# Fitting a nanobody to a greasy, arginine-rich site

How do you bind a surface that is both oily and positively charged? This site on DNA polymerase III subunits gamma and tau from Roseivivax marinus mixes leucine-rich helices with arginines. A binder has to cover the nonpolar parts without stranding charges away from water.

Target: MEFSVKEDVEGTQNEVFDALGDLEAIERAAMRRGVEISRTDPPGGPGEGSTWAVRFRYRGRMRDAEITLTEYAPPQRMACLAHSGGLDVRTVLDVVALSRTRTRIAADTVLMPRTLSARLLVQSLKLARSSITKRMKARSTEFARDLETRIRRAG

Starting nanobody: QVQLQESGGGLVQAGDSLRLSCAASGRTSSINIMGWFRQAPGKEREFVAASANPTLMLDSVKGRFTISRNNAKNTVYLQMNSLKPEDTAVYYCVAVVLDIDDDLFIIDVDMYWGQGTQVTVSS

Backbone model:
């Protein structure tokens, strides 16, 4: 099962990529929401191969995931692979210069169930695909506007 | 809240057939998928079948079991043919409810379970 979103933002390709790759900002936002998050970096520091262990409570149950930054190619591309239960989730972020001052962010997500229970989950999501796609687009639009604001304030 | 009531279990001989039924009540309009799990003595609960699109079925029962759903009655059926002693288990109905939280951007899957119905296959 696949999802795709695209957002055009004011900013250079480098500015947009750097804002998307601000790992500490992402971690702080997660911690404000009560998520336990820790990162292990490869030799040489944060980048391709960095891995997060994520734990949080939702509706009385502890949930966990492992996320790996599998591709880090500034200023154009990042990819992540998440594992949680029997479900793998791959996300690719492409950052495309449309002009000197405008940039497109394209996010492509693939859900890869590895167990029969995860297949049941994915089938449930397929039945709600229209609703999920609409919500994802609304969320990506909010994110894009916030990103533009952060870029302007840093400049 | 969803409540599930199974029926149709029993003691049968190898090679016999049984049809399990599970009727849902409560917030039935929120049910996305219905299906079946089973648990043999001393084993973990395992997935058997779900009335999904496409239908999901445990490989070891393919060709012997058929799942169907009557949406108007909120009832799922498991037709079990050519039963084997290895099919002996408590069979549990499951209903899957999808919950989407926009504020947290979380998609939660709630599974509601029936009380179970015993299926015993003697050799």
């Amino acid at each position: 099962m696949e999802f795709s979103v695209k957002e055009d933002v004011e900013g250079t390709q480098n500015e947009v990529f750097d804002a998307l790759g601000d790992l500490e900002a992402i971690e702080r936002a997660a911690m404000r929401r009560g998520v336990e998050i820790s990162r292990t970096d490869p030799p040489g520091g944060p980048g391709e191969g960095s891995t997060w262990a994520v734990r949080f409570r939702y509706r009385g149950r502890m949930r966990d995931a492992e996320i790996t930054l599998t591709e880090y190619a500034p200023p154009q591309r990042m990819a992540c692979l998440a594992h949680s239960g029997g479900l793998d989730v791959r996300t690719v972020l492409d950052v495309v210069a449309l002009s000197r001052t405008r940039t497109r962010i394209a996010a492509d997500t693939v859900l890869m169930p590895r167990t029969l229970s995860a297949r049941l989950l994915v089938q449930s999501l397929k039945l709600a695909r229209s609703s999920i796609t609409k919500r994802m687009k609304a969320r990506s639009t909010e994110f894009a506007r916030d990103l533009e604001t952060r870029i302007r304030r840093a400049g | 809240q969803v409540q599930l009531q199974e029926s149709g279990g029993g003691l049968v001989q190898a090679g016999d057939s049984l049809r399990l039924s599970c009727a849902a009540s409560g917030r039935t309009s929120s049910i996305n998928i219905m299906g079946w799990f089973r648990q043999a003595p001393g084993k973990e609960r395992e997935f058997v079948a779900a009335s999904a699109n496409p239908t999901l079925m445990l490989d070891s029962v393919k060709g012997r079991f058929t799942i169907s759903r009557n949406n108007a009655k909120n009832t799922v059926y498991l037709q079990m043919n050519s039963l084997k002693p290895e099919d002996t288990a408590v069979y549990y109905c499951v209903a899957v409810v999808l919950d989407i939280d926009d504020d947290l951007f979380i998609i939660d899957v709630d599974m509601y379970w029936g009380q179970g119905t015993q299926v015993t296959v003697s050799s």

Nothing here is measured in a lab; structures and outcomes are all computed predictions. Nanobody numbering is sequential rather than by an antibody scheme. The starting design cannot be placed reliably on the target, and each step modifies the best design so far.

## 1. Ile100 to Ser and Leu104 to Phe

These CDR3 swaps leave predicted affinity about unchanged. One removes nonpolar bulk and the other adds it, but neither design has a trustworthy pose to interpret. The starting sequence stays.

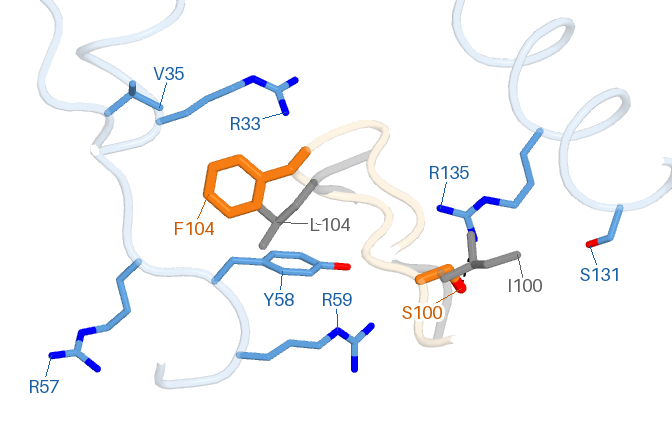
Ile100 to Ser and Leu104 to Phe near target Arg33, Tyr58 and Arg135, with old side chains gray, new ones orange and target residues blue. Here and below, any dashes link polar atoms that lie close in one sampled model; some don't hold up in repeat predictions, and the text doesn't count them.

## 2. Val109 to Leu

The variant is predicted to bind more tightly, and the swap is kept. A credible pose appears, with CDR3's Leu109 against the target's Leu121 and Leu125. The extra carbon probably helps it reach this oily helical surface.

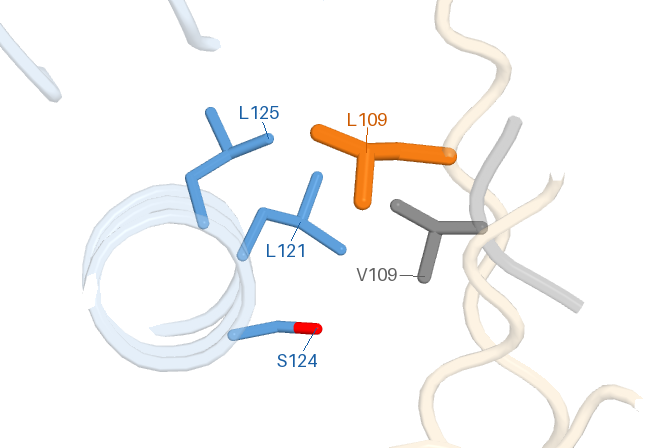
Val109 to Leu beside target Leu121, Ser124 and Leu125.

## 3. Phe105 to Tyr

Predicted affinity falls, so Phe stays. Its ring lies against the target's Arg33 and Arg139, whereas with Tyr the placement becomes uncertain. The added hydroxyl may be hard to accommodate there.

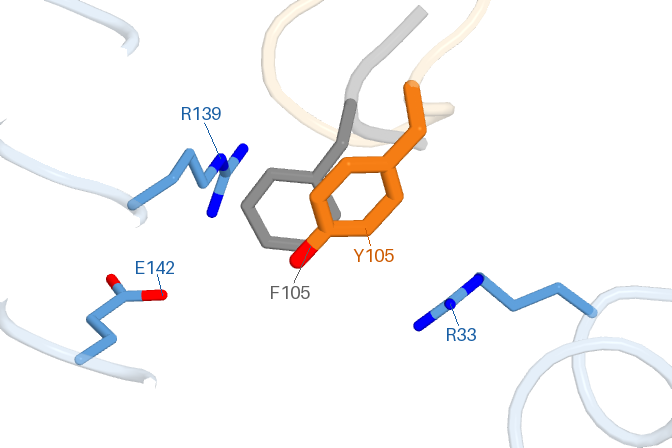
Phe105 to Tyr near target Arg33, Arg139 and Glu142.

## 4. Leu98 to Phe, Asp101 to Pro and Ile106 to Leu

This CDR3 trio ranks far worse and is dropped. Beforehand, Leu98 grazes the target's Ser124, Leu125 and Ala128, Asp101 hydrogen-bonds to target Tyr58, and Ile106 rests against that tyrosine. Afterward, no dependable pose remains. Proline cannot donate a backbone hydrogen bond and may distort the loop, but any of the swaps could be responsible.

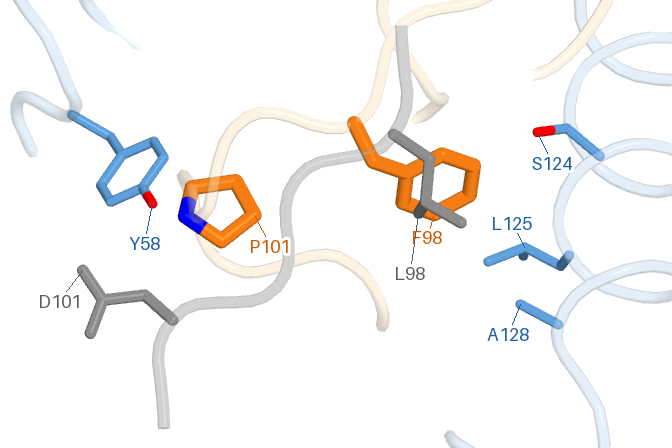
Leu98 to Phe and Asp101 to Pro, overlaid on the earlier design's pose, with target Tyr58, Ser124, Leu125 and Ala128.

## 5. Leu56 to Met and Asp103 to Glu

Together these are predicted to be helpful, and both carry forward. In CDR2, Met56 meets the target's Gln123 as Leu did. Asp103 had no consistent partner, while the longer Glu just reaches target Arg33, a plausible charge match. Binder Val94 loses contact with target Leu120. Neither swap can be credited alone.

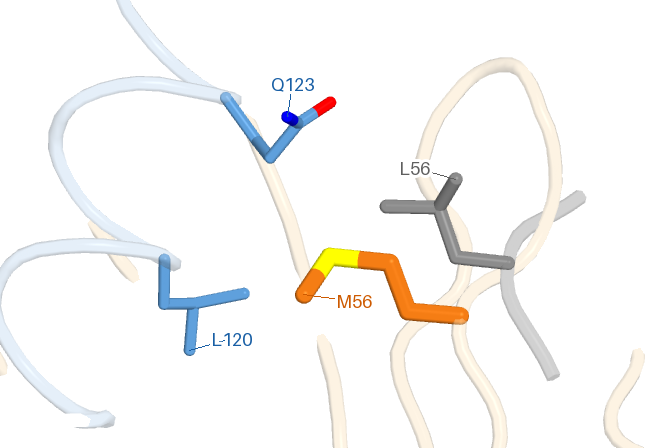
Leu56 to Met beside target Leu120 and Gln123.

## 6. Asn53 to Leu and Leu98 to Val

The pair is predicted to bind more weakly and is discarded. Val98 sits more firmly against the target's Ser124 and Leu125 but no longer reaches Ala128. Position 53 keeps a faint contact with target Leu127 and loses the one with Gln123. Binder Asn32 also loses its hydrogen bond to Ser124, which may outweigh the closer packing.

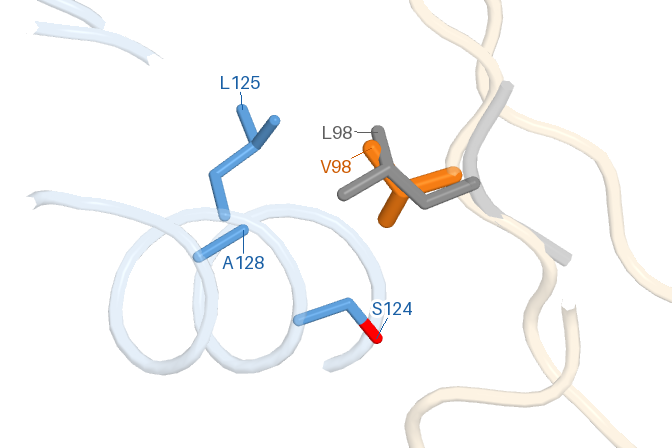
Leu98 to Val beside target Ser124, Leu125 and Ala128.

## 7. Asn32 to Ser

Predicted affinity rises, and Ser32 joins the design. This CDR1 residue preserves the hydrogen bond to the target's Ser124 while giving up Asn's packing against Ser124 and Leu127. Perhaps a smaller side chain makes that bond with less crowding.

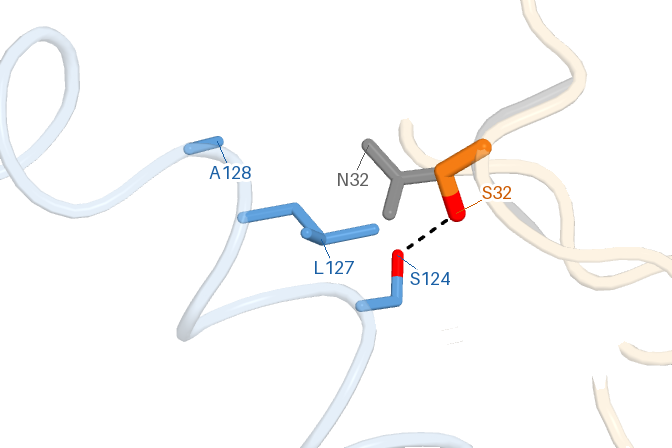
Asn32 to Ser near target Ser124, Leu127 and Ala128.

## 8. Asn53 to Tyr, Asp99 to Tyr and Ile107 to Pro

This combination ranks far better and becomes the best design so far. Position 53 shifts its light contact from the target's Leu127 to Gln123. Tyr99 gives up Asp's salt bridge to target Arg59 and hydrogen bond to Tyr58, but still lies against the arginine. Position 107 moves from target Ile132 to Leu121 and Leu125, where proline offers a nonpolar ring and may stiffen CDR3.

Elsewhere, framework Phe37 and Phe47 now meet target Leu116, Met56 moves from Gln123 to Arg119, and binder Ile33 leaves Ser124 and Leu127. The nanobody seems to reseat itself, and the gain belongs to the set.

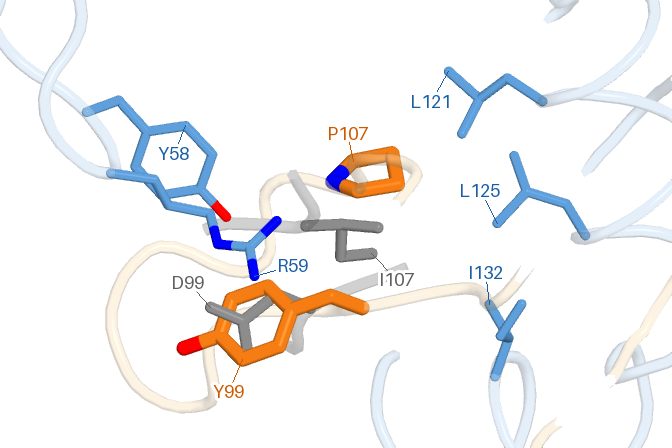
Asp99 to Tyr and Ile107 to Pro, with target Tyr58, Arg59, Leu121, Leu125 and Ile132.

## 9. Tyr53 to Asn and Asp110 to Gln

These swaps lower predicted affinity and are not kept. Asn53 gains a backbone hydrogen bond to the target's Gln123, but neutral Gln110 only brushes Arg59, where Asp formed a salt bridge. Binder Glu103 loses a backbone hydrogen bond to target Arg139, and Leu104 leaves target Tyr58. The missing charge is a reasonable suspect, though it is not isolated.

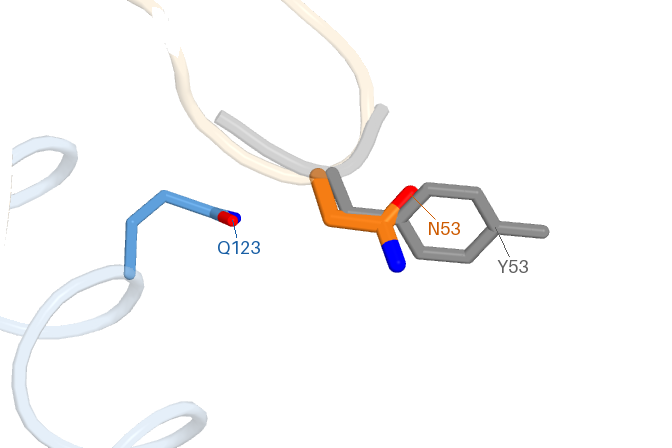
Tyr53 to Asn beside target Gln123.

## 10. Val96 to Ile

The swap is predicted to be harmless but no help, so Val stays. Val96, in CDR3, skims the target's Ser124. Ile reaches target Leu120 instead, while binder Ile33 loses that same partner, so the changes may cancel.

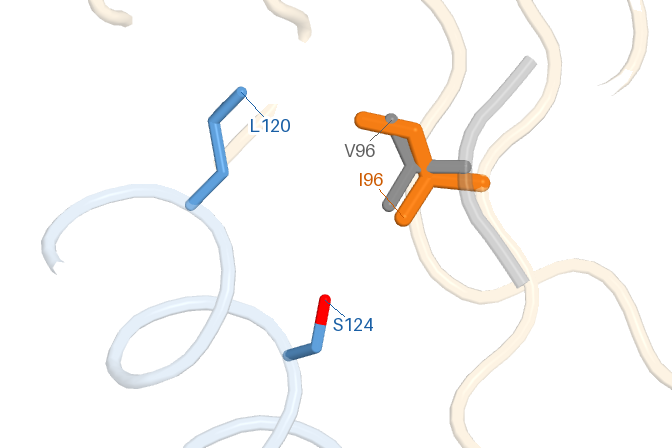
Val96 to Ile near target Leu120 and Ser124.

## 11. Asp110 to Glu

The design ranks worse, and Asp is retained. Both acids form the salt bridge with the target's Arg59. With Glu, however, binder Ile33, Leu104 and Phe105 lose contact with target Leu120, Tyr58 and Arg139, respectively. Fitting a longer acid to the same arginine may displace the rest of the interface.

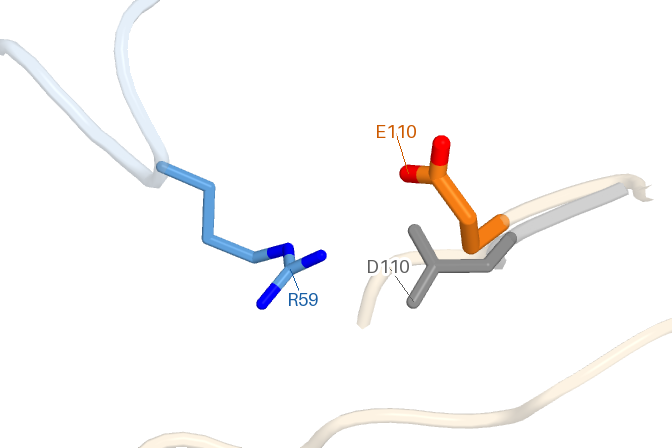
Asp110 to Glu beside target Arg59.

## 12. Phe105 to Leu

Predicted affinity holds about level, and Phe stays. Leu keeps the contacts with the target's Arg135, Met136 and Arg139, losing only Ile132. Arginine has a hydrocarbon stem, so nonpolar packing seems sufficient here without an aromatic ring.

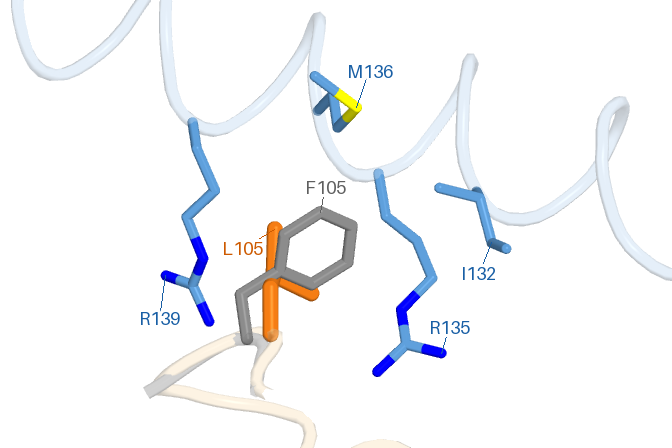
Phe105 to Leu with target Ile132, Arg135, Met136 and Arg139.

## 13. Pro107 to Phe

This swap is predicted to be harmful and is dropped. Phe keeps the target's Leu125 but exchanges Leu121 for Ile132. Neighboring Ile106 loses its backbone hydrogen bond to target Tyr58, while Asp101 gains a hydrogen bond to it. That suggests proline helps hold a favorable loop shape.

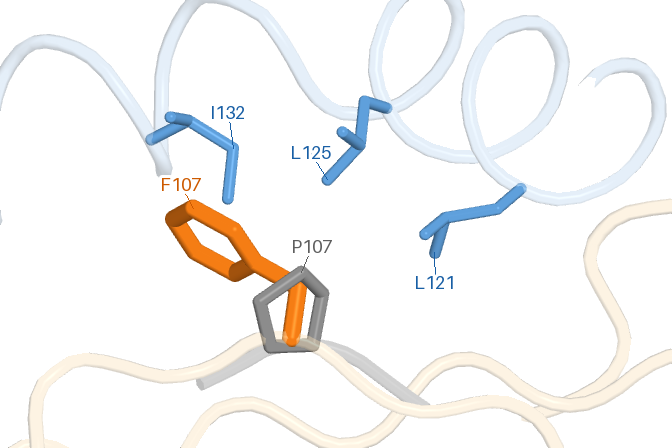
Pro107 to Phe with target Leu121, Leu125 and Ile132.

## 14. Leu98 to Ser, Leu104 to Met and Phe105 to Gly

Predicted affinity falls sharply, and none is kept. Leu98 had covered the target's Ser124 and Leu125, Leu104 had met Tyr58, and Phe105 had spanned Ile132, Arg135, Met136 and Arg139. The variant has no reliable placement. Ser and Gly remove much nonpolar surface, a likely cause, though the individual costs are unknown.

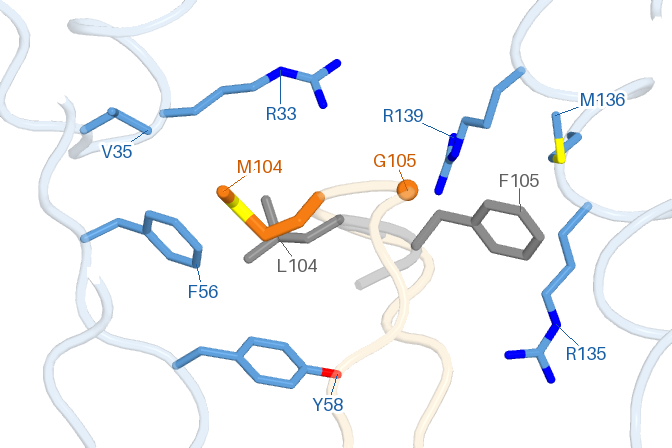
Leu104 to Met and Phe105 to Gly near target Tyr58, Arg135, Met136 and Arg139.

## 15. Ile33 to Trp

The variant is predicted to bind far more weakly, so Ile stays. In CDR1, Ile33 contacts the target's Leu120 and Gln123. Trp reaches Leu120, Ser124 and Leu127 and hydrogen-bonds to Ser124, and Met56 regains Gln123. But Ser32 loses its own bond to Ser124, Phe37 leaves target Leu116, and binder Ala52 leaves Gln123. The large ring probably props the surfaces apart.

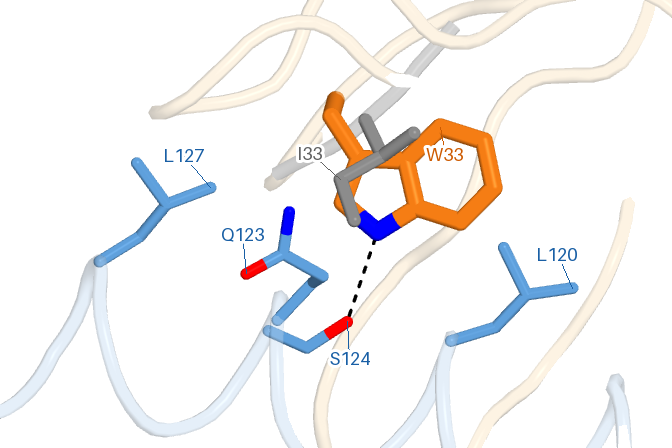
Ile33 to Trp with target Leu120, Gln123, Ser124 and Leu127.

## 16. Pro54 to Glu and Phe105 to Leu

The pair is predicted to bind more tightly and is kept. Pro54 only grazes the target's Gln123, whereas Glu54 and its neighbor Tyr53 both make backbone hydrogen bonds to it. Tyr53 also gains target Lys126 and Ile33 gains Ser124, while Leu104 leaves Tyr58. Leu105 again loses only Ile132.

Since Leu105 alone was neutral in step 12, the gain points to Glu54. Removing proline frees a backbone NH and may let CDR2 settle closer, so the benefit need not come from charge.

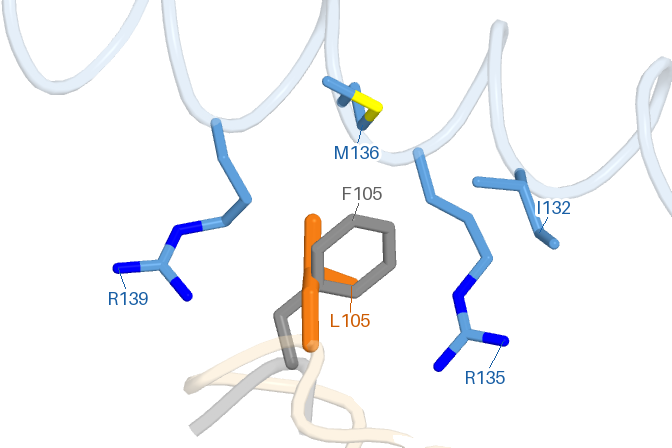
Phe105 to Leu beside target Ile132, Arg135, Met136 and Arg139.

## The resulting design

The step 16 design is the overall best, ranking far above the start with a confidently predicted interface.

Final nanobody: QVQLQESGGGLVQAGDSLRLSCAASGRTSSISIMGWFRQAPGKEREFVAASAYETMMLDSVKGRFTISRNNAKNTVYLQMNSLKPEDTAVYYCVAVVLYIDDELLIPDLDMYWGQGTQVTVSS

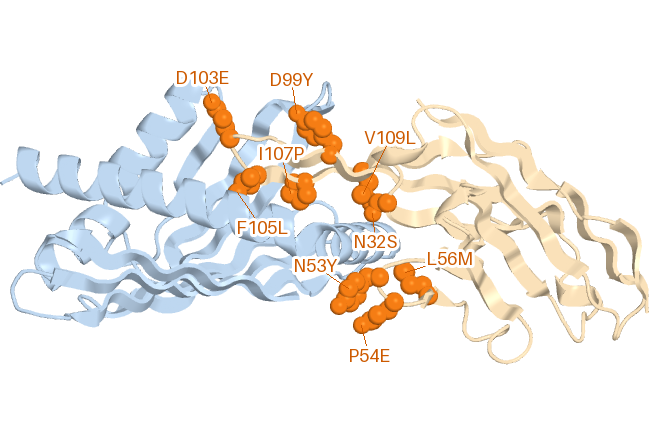
The final complex, with the target pale blue, the nanobody pale orange and side chains that differ from the start as orange spheres.

## What this target wants

The predictions favor nonpolar cover over the target's leucines: binder Phe37 and Phe47 at Leu116, Ile33 and Met56 at Leu120, and Leu98, Pro107 and Leu109 across Leu121 and Leu125. Binder position 105 suits Leu or Phe against Met136 and the neighboring arginines.

Hydrogen bonds accompany that packing. A small Ser32 meets target Ser124, positions 53 and 54 make backbone bonds to Gln123, and Asp101 and Ile106 do likewise with Tyr58.

Binder acids answer the target's arginines: Asp102 pairs with Arg135, Glu103 with Arg33, Asp108 with Arg59, Arg61 and Arg63, and Asp110 with Arg59. Asp102 and Asp108 are never varied, so their importance is inferred from the pose.

The predictions disfavor Trp at binder position 33, Tyr at 105, Phe in place of Pro107, a longer acid at 110, and stripping several nonpolar side chains from CDR3 together. A swap that gains local contacts can still rank worse when its neighbors lose theirs.